The binder covers a surface of an HMA domain-containing protein from an unclassified Sulfurovum, where a helical stretch lies beside a strand. The binder is a 126-residue nanobody.

Target sequence: MIQKTVNKTAQGVDIHFTGSVDKTKIFTMVENCSHGKCDCMKEDTKRKIKEMHVEDLGDGEIKIVLTGDIEKQEINEAIQRSKVL

Starting nanobody sequence: QVQLQESGGGLVQAGGSLRLSCAASGNVLNILVEGWYRQAPGKERELVASIGFSGGTDYADSVKGRFTISRDNAKNTVYLQMNSLKPEDTAVYYCAAATRFLMGTPPDAEEQYQYWGQGTQVTVSS

Predicted structure:
Amino acid sequence: MIQKTVNKTAQGVDIHFTGSVDKTKIFTMVENCSHGKCDCMKEDTKRKIKEMHVEDLGDGEIKIVLTGDIEKQEINEAIQRSKVL
Amino acid sequence: QVQLQESGGGLVQAGGSLRLSCAASGNVLNILVEGWYRQAPGKERELVASIGFSGGTDYADSVKGRFTISRDNAKNTVYLQMNSLKPEDTAVYYCAAATRFLMGTPPDAEEQYQYWGQGTQVTVSS
Repeated sequence: MIQKTVNKTAQGVDIHFTGSVDKTKIFTMVENCSHGKCDCMKEDTKRKIKEMHVEDLGDGEIKIVLTGDIEKQEINEAIQRSKVL
Repeated sequence: QVQLQESGGGLVQAGGSLRLSCAASGNVLNILVEGWYRQAPGKERELVASIGFSGGTDYADSVKGRFTISRDNAKNTVYLQMNSLKPEDTAVYYCAAATRFLMGTPPDAEEQYQYWGQGTQVTVSS
């Protein structure tokens, strides 16, 4: 079972995944998003994201780190729309 | 944090082949994309090929069908197979890697890549 937690950070938002997380799916989603193929986020949200990276924390924990003037709720809504996450 | 070491450059006649290697070390688990750039004398550095974590590849138009990028994850090594080489392929070839994407910047822009090797010379004689 995968748990997803969205946190507001000083630089933006992160998404913390725990459980049996498929690293390939997370990295593929991030890669697609960098090429403008992010279907889960509204355009206003996408324009506010400056930078995106992934941290493999080990033991089935992965974090997507988003930098920008974005809020927890808009990212939570994007996750609920995601077909990949 | 990530260190890149190129090898495989050299002198080759037009029509020949070379394979470049880029060995990555350090904090390699967070690499999102790796690529090869080249810089010919008097020209700006340009993207030749890139390979993402998912295995997706992209190529400059000038090398499509002649060059192939691939990755061996067990060795943390990316390769550039260069076939049907032309004198205009003469350049210093650089391996590059990124551990994050800049969202307002084109994915093939040099700014995407934080880590760079020292470069390897490829010279194609006519």

Numbering runs sequentially along each chain, not by an antibody scheme. The target's helical stretch spans Lys23 to His35, and its strand runs from Lys50 to Asp56. All structures, and all judgments of whether binding rises or falls, come from computation rather than measurement. Each design is made from, and compared with, the best so far, called the working design. Mutations are always in the binder and are carried forward only where stated.

## Design 1: Phe101Trp and Leu102Glu

In CDR3, Phe101 rests on target Val30, Glu31 and Ser34 and forms a backbone hydrogen bond with target Met52, while Leu102 lies against target Glu51. The mutations are predicted to leave a much poorer binder. No reliable bound arrangement emerges. Tryptophan may be too large for the site, and Glu102 may repel Glu51.

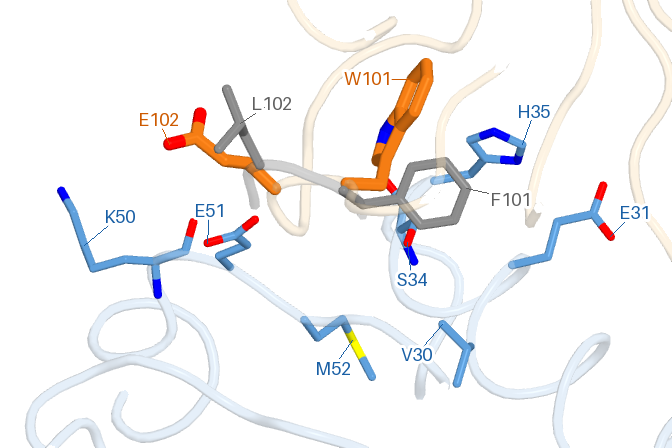
Phe101Trp and Leu102Glu near target Val30, Glu31, Ser34, Glu51 and Met52, with old side chains gray, new ones orange and target residues blue. The close-ups each come from a single predicted structure, whose polar contacts are dashed; the discussion ignores those that don't recur across predictions.

## Design 2: Leu29Phe and Phe101Asp

The backbone of Leu29, in CDR1, hydrogen-bonds to target Lys23, and Phe101 lies on the helix. This pair greatly destabilizes the modelled complex. The binder's placement is uncertain, but a plausible cause is that aspartate brings a negative charge between target Val30 and Glu31, where a nonpolar ring had been.

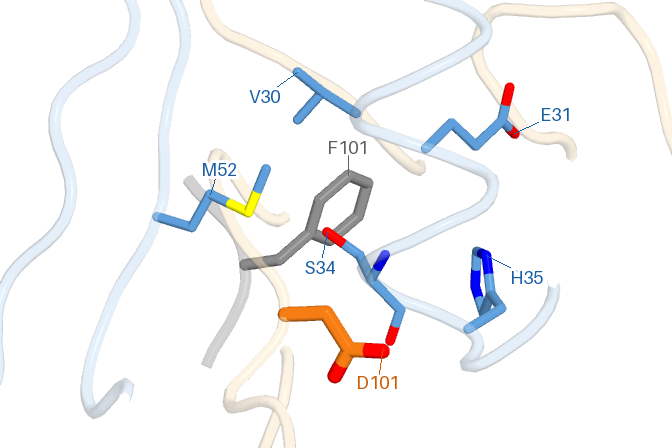
Phe101Asp with target Val30, Glu31, Ser34 and Met52.

## Design 3: Ser54Arg and Phe101Leu

Ser54, in CDR2, touches target Thr28 and hydrogen-bonds to target Glu31 through both backbone and side chain. Phe101 touches that same glutamate. For predicted binding, the changes are very harmful. Again there is no dependable model of the complex. Leucine may not fill the ring's space, or arginine may crowd the helix.

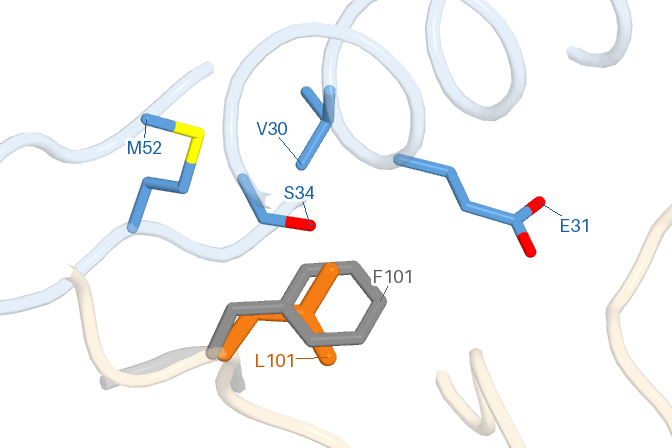
Phe101Leu with target Val30, Glu31, Ser34 and Met52.

## Design 4: Leu29Ile and Arg100Phe

Leu29 bonds to target Lys23, while Arg100 in CDR3 lies along target Glu51 and His53 and forms a salt bridge with the former. The substitutions seem to hurt computed binding. Ile29 trades Lys23 for packing on target Asp56, and Phe100 keeps its neighbors but loses the charge pairing. Binder Leu32 gains target Val54, while binder Ser54 loses its backbone bond to Glu31. The lost polar contacts probably outweigh the added packing.

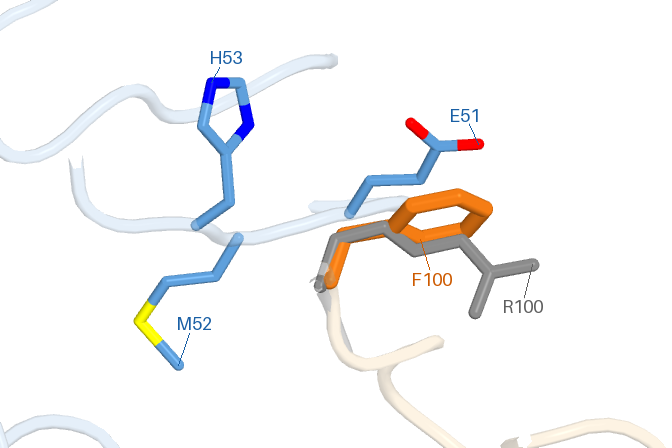
Arg100Phe beside target Glu51, Met52 and His53.

## Design 5: Ser54Thr and Arg100His

Ser54 hydrogen-bonds to target Glu31, and Arg100 pairs with target Glu51. The result is a poorer predicted binder than the working design. Thr54 keeps serine's bonds and adds packing on Glu31, while His100 exchanges the salt bridge for a hydrogen bond to target His53. Binder Phe53 loses target Thr24, and binder Met103 loses target Ser34. A mostly neutral histidine may suit Glu51 less well than arginine does.

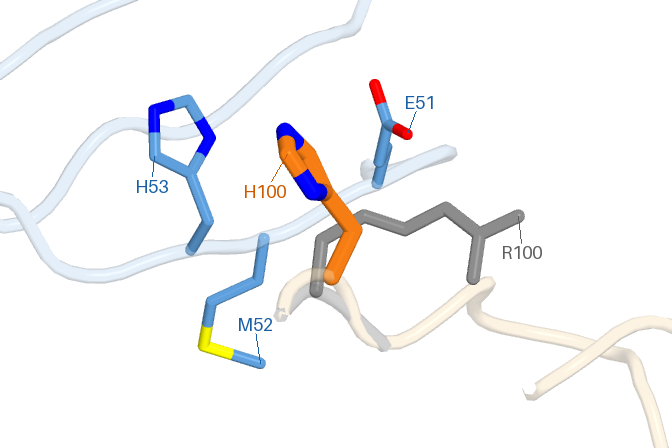
Arg100His beside target Glu51, Met52 and His53.

## Design 6: Asn30Ser and Arg100Thr

Asn30, in CDR1, hydrogen-bonds to the backbone of target Asp56, and Arg100 supplies the salt bridge to target Glu51. Replacing both destabilizes the computed complex. Ser30 only grazes target Val54, and Thr100 touches Glu51 and His53 without a charge. Each shorter residue gives up a polar contact with little in return, which may explain the decline.

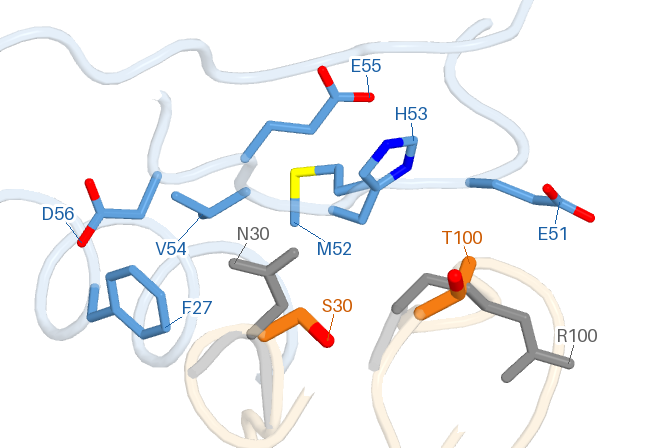
Arg100Thr and Asn30Ser with target Glu51, His53, Val54 and Asp56.

## Design 7: Arg100Glu and Phe101Ala

Arg100 faces Glu51 on the target's strand, and Phe101 covers Val30, Glu31 and Ser34 on its helix. The mutations are predicted to be very harmful to binding. Glu100 puts a like charge near Glu51, and Ala101 retains only Ser34 and the backbone bond to target Met52. Binder Leu32 gains Val30, but binder Met103 loses Ser34. Repulsion and an emptied site probably both contribute.

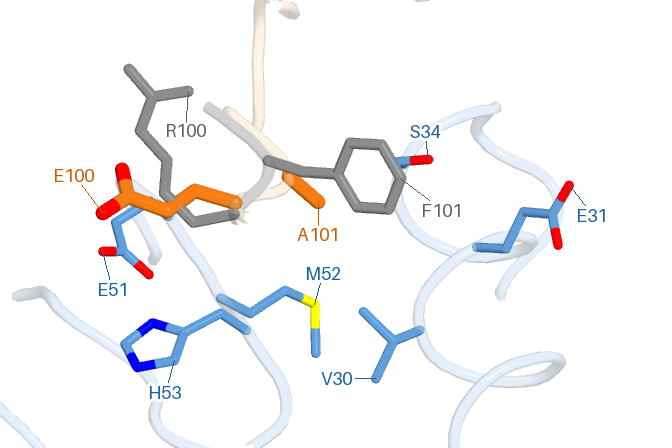
Phe101Ala and Arg100Glu with target Val30, Glu31, Ser34, Glu51 and His53.

## Design 8: Ile31Val and Leu102Ala

Ile31, in CDR1, just brushes target Phe27, and Leu102 rests on target Glu51. Trimming both appears to weaken modelled binding. Val31 stays marginal, and Ala102 scarcely reaches target Lys50 and Glu51. Binder Leu32 gains target Val54, while binder Ser54 loses its backbone bond to target Glu31. Alanine may cover the strand less well than leucine.

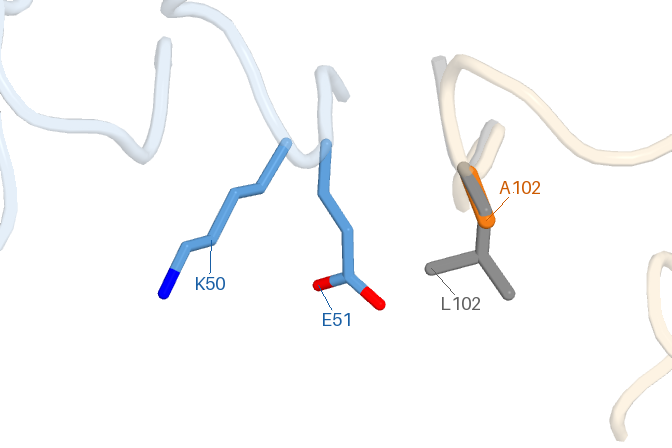
Leu102Ala beside target Lys50 and Glu51.

## Design 9: Leu102Phe and Gly104Ser

Leu102 contacts target Glu51, whereas Gly104 has no lasting contact with the target. The pair is predicted to give a poorer binder. Phe102 still meets Glu51, and Ser104 stays clear of the target. Binder Leu32 gains target Val30, but binder Phe101 and Met103 lose target Glu31 and Ser34, respectively. Either mutation could be shifting CDR3 away from the helix.

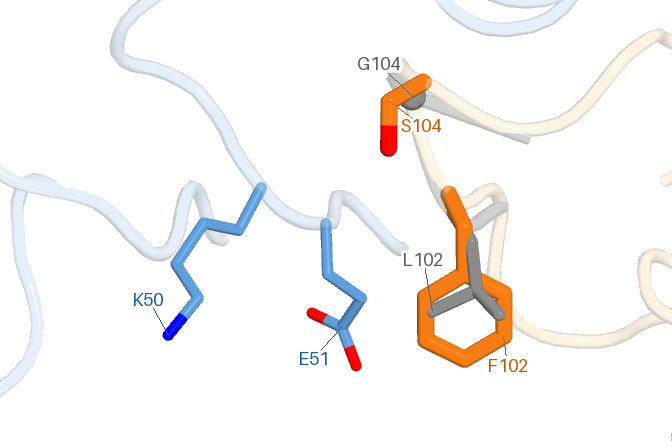
Leu102Phe and Gly104Ser with target Lys50 and Glu51.

## Design 10: Leu29Val and Phe53Tyr

Leu29 has a backbone bond to target Lys23. Phe53, in CDR2, lies on target Lys23, Thr24 and Phe27, with a backbone bond to target Glu31. These mutations stabilize the predicted complex, and both enter the working design. Val29 keeps its bond and adds packing on target Asp56, while Tyr53 keeps the ring's contacts but loses the backbone bond. Tyrosine may suit this partly polar patch, although neither mutation can be credited alone.

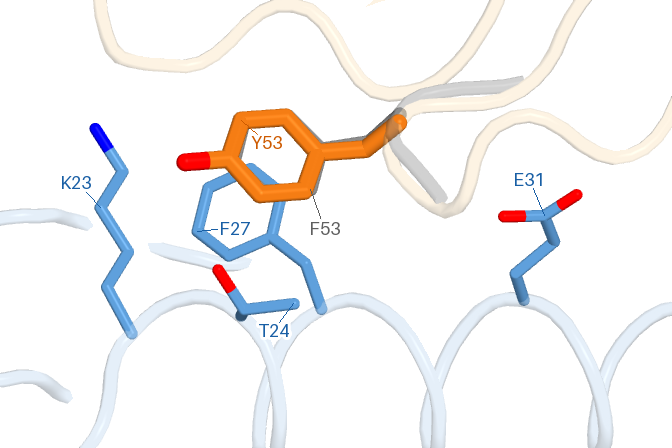
Phe53Tyr with target Lys23, Thr24, Phe27 and Glu31.

## Design 11: Leu32Ala and Leu102Met

In the working design, Leu32 of CDR1 spans target Phe27 and Val54, and Leu102 now only skims target Lys50 and Glu51. The changes are detrimental to predicted binding. Ala32 reaches only Phe27, and Met102 stays peripheral. Binder Ser54 loses its side-chain bond to target Glu31, and binder Met103 loses target Cys33. Alanine is probably too short to link the nonpolar residues of helix and strand.

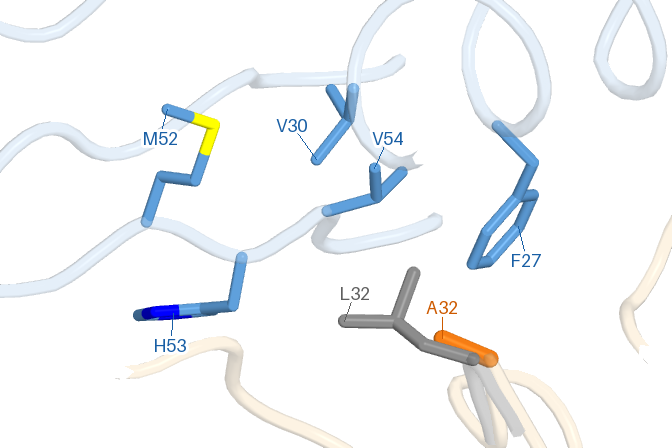
Leu32Ala with target Phe27, Val30 and Val54.

## Design 12: Val29Gln and Ser54Arg

Val29 contacts target Lys23 and Asp56, and Ser54 touches target Thr28 while bonding to target Glu31. The substitutions seem to reduce computed binding. Gln29 keeps only Asp56, and Arg54 keeps only Thr28, forming no salt bridge with Glu31. Binder Tyr53 loses target Thr24, and binder Met103 loses target Cys33 and Ser34. Arginine may be too long to use a glutamate so close by.

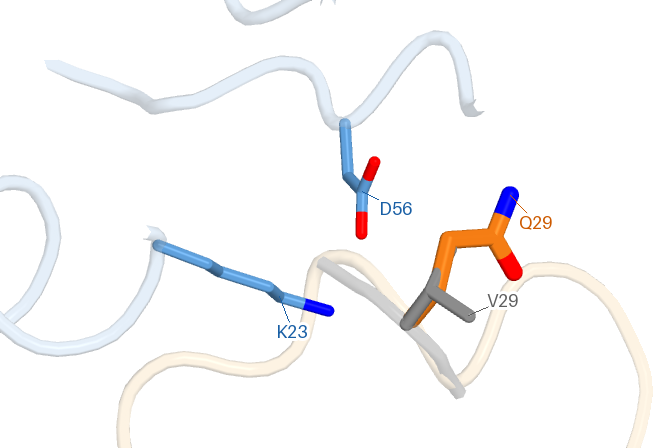
Val29Gln with target Lys23 and Asp56.

## Design 13: Ile31Val and Arg100Lys

Ile31 makes glancing contact with target Phe27, and Arg100 pairs with target Glu51. This conservative pair leaves a poorer predicted binder. Both new residues keep their predecessors' contacts, including the salt bridge, though binder Met103 loses target Cys33 and Ser34. The local contacts do not explain the result. Positive charge at position 100 may not suffice, or Ile31Val, shared with design 8, may carry the cost.

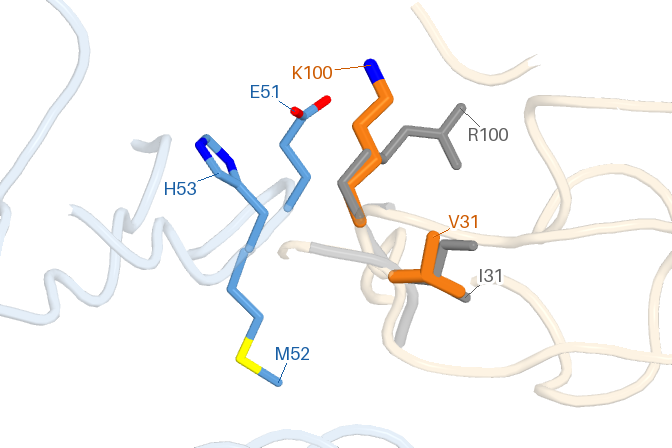
Arg100Lys and Ile31Val with target Glu51, Met52 and His53.

## Design 14: Leu32Thr and Thr99Val

Leu32 bridges target Phe27 and Val54, and Thr99 in CDR3 lightly touches target His53. The mutations strongly destabilize the modelled complex. Thr32 loses Val54, which Val99 only grazes. Binder Val33 gains target Glu31, but binder Ser54 loses its side-chain bond there, and binder Met103 loses target Cys33. The resemblance to design 11 suggests that position 32 needs leucine's reach.

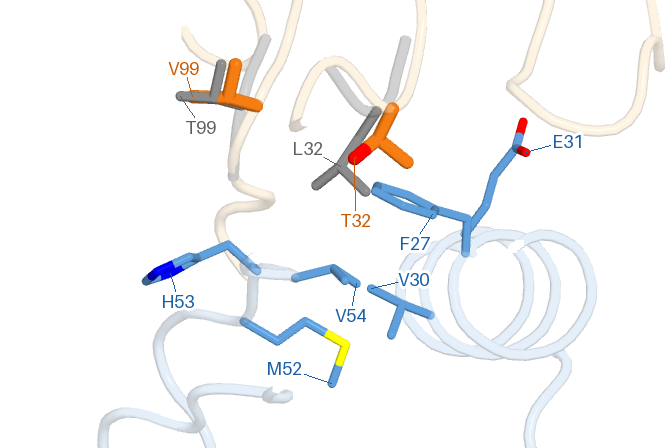
Leu32Thr and Thr99Val with target Phe27, His53 and Val54.

## Design 15: Ser54His and Arg100Phe

Ser54 bonds to target Glu31, and Arg100 to target Glu51. For predicted binding, replacing them is very harmful. His54 packs against target Thr28 and Glu31 and keeps a side-chain bond but not the backbone one, while Phe100 forfeits the salt bridge. Binder Val29 loses target Asp56, and binder Met103 loses target Cys33. Weakening the hold on both glutamates is a likely cause.

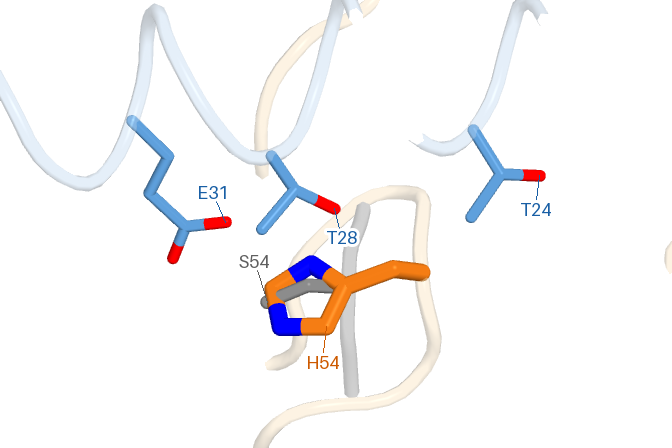
Ser54His with target Thr24, Thr28 and Glu31.

## Design 16: Asn30Pro and Gly52Ser

Asn30 bonds to the backbone of target Asp56, and Gly52 in CDR2 hardly reaches target Glu31. The pair appears to help modelled binding and joins the working design. Pro30 packs against target Phe27 and Asp56, and Ser52 both touches and hydrogen-bonds to Glu31. Binder Val29 loses Asp56 and target Lys23, and binder Tyr53 also loses Lys23. A stiffer CDR1 and the added grip on Glu31 may more than compensate.

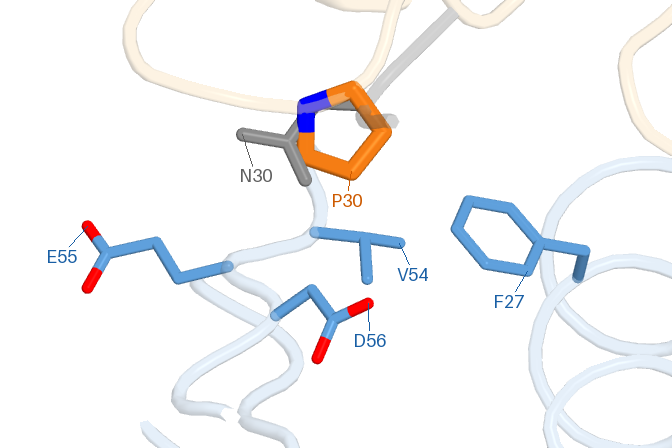
Asn30Pro with target Phe27, Val54 and Asp56.

## Design 17: Tyr53Leu and Leu102Val

Tyr53 now lies on target Phe27 and has a backbone bond to target Glu31, while Leu102 rests on target Glu51. The mutations are predicted to leave a much poorer binder. Leu53 keeps Phe27 without the bond, Val102 keeps Glu51, and binder Phe101 gains packing on target Met52. However, binder Pro30 and Leu32 both lose Phe27, and binder Ser52 loses its packing on Glu31. An aromatic ring at position 53 may hold this cluster together.

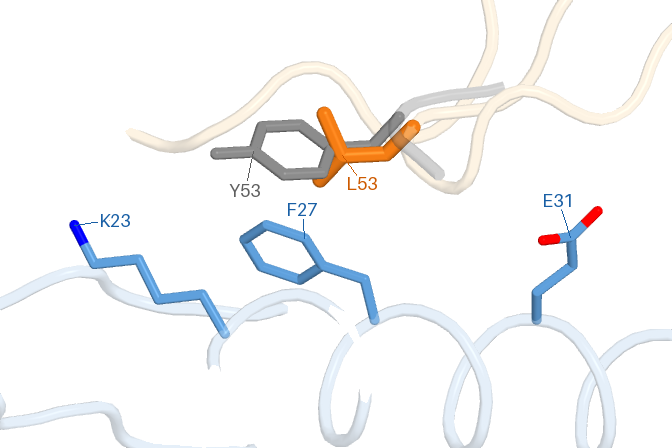
Tyr53Leu with target Lys23, Phe27 and Glu31.

## Design 18: Leu102Tyr and Pro107Gly

Leu102 contacts target Glu51, and Pro107, further along CDR3, rests on target His35. The changes greatly destabilize the computed complex. Tyr102 still meets Glu51, but binder Arg100 and Met103 no longer pack there, and Gly107 has no persistent target contact. Glycine may loosen the loop, and the bulky tyrosine may displace its neighbors.

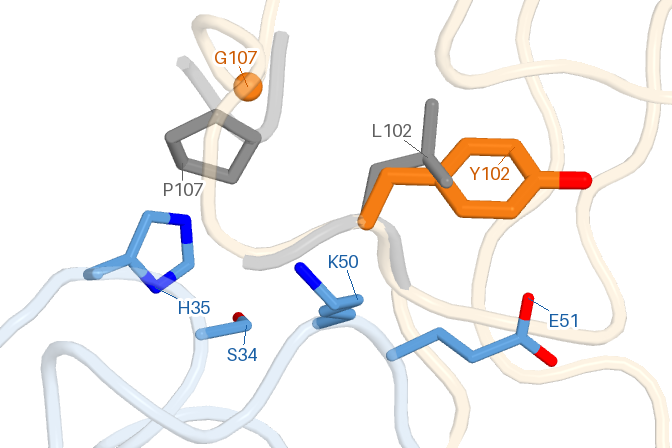
Leu102Tyr and Pro107Gly with target Ser34, His35, Lys50 and Glu51.

## Design 19: Ser52Tyr and Gly56Arg

Ser52 touches and bonds to target Glu31, while Gly56 in CDR2 has no regular target contact. The mutations are beneficial for predicted binding, and both are kept. Tyr52 gives up the bond to Glu31 but still packs there, and both Tyr52 and Arg56 pack against and hydrogen-bond to target His35. The long side chains probably help by extending CDR2 to the end of the helix, though their separate effects are unknown.

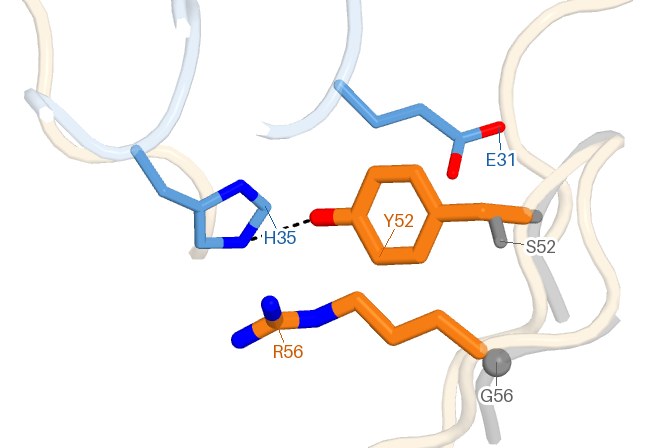
Ser52Tyr and Gly56Arg with target Glu31 and His35.

## The resulting design

Design 19 is the best overall. It carries Leu29Val, Asn30Pro, Gly52Tyr, Phe53Tyr and Gly56Arg, with CDR3 unchanged. It is predicted to bind far better than the starting nanobody, and its interface is modelled with confidence.

Final sequence: QVQLQESGGGLVQAGGSLRLSCAASGNVVPILVEGWYRQAPGKERELVASIYYSGRTDYADSVKGRFTISRDNAKNTVYLQMNSLKPEDTAVYYCAAATRFLMGTPPDAEEQYQYWGQGTQVTVSS

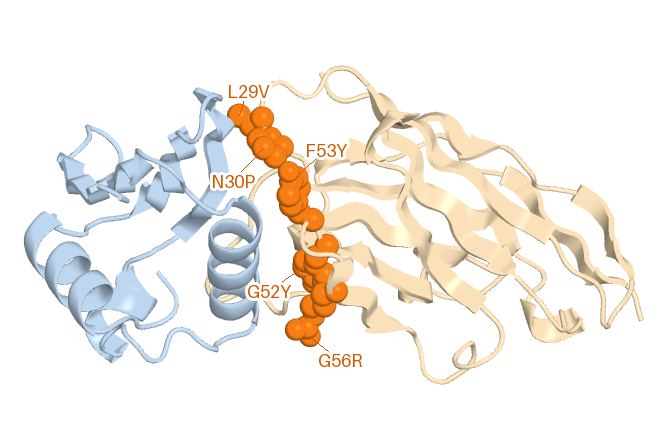
The final complex, with the target pale blue, the binder pale orange and side chains that differ from the start as orange spheres.

## What this target wants from a binder

Because the mutations come in pairs, preferences at single positions are inferences. The predictions favor a CDR3 in which Phe101 covers target Val30, Glu31 and Ser34, while Met103, never varied, reaches from target Cys33 and Ser34 across to Ile49 through Met52. Their backbones bond to the target's strand at Met52 and Lys50, respectively. Binder Arg100 and Leu102 are preferred against target Glu51, although the final model shows packing there without the salt bridge.

On the helix, the predictions favor nonpolar and aromatic cover for target Phe27 from binder Pro30, Leu32 and Tyr53, with the leucine also reaching target Val54. Target Glu31 suits a small hydrogen-bond donor, binder Ser54, together with backbone bonds from CDR2. Target His35 suits long side chains that both pack and hydrogen-bond, binder Tyr52 and Arg56, alongside Pro107.

The predictions argue against acidic residues at binder positions 100 to 102, any of the tested replacements for Phe101, shorter residues at position 32, larger ones at 54, and loss of the rings at 53 and 107.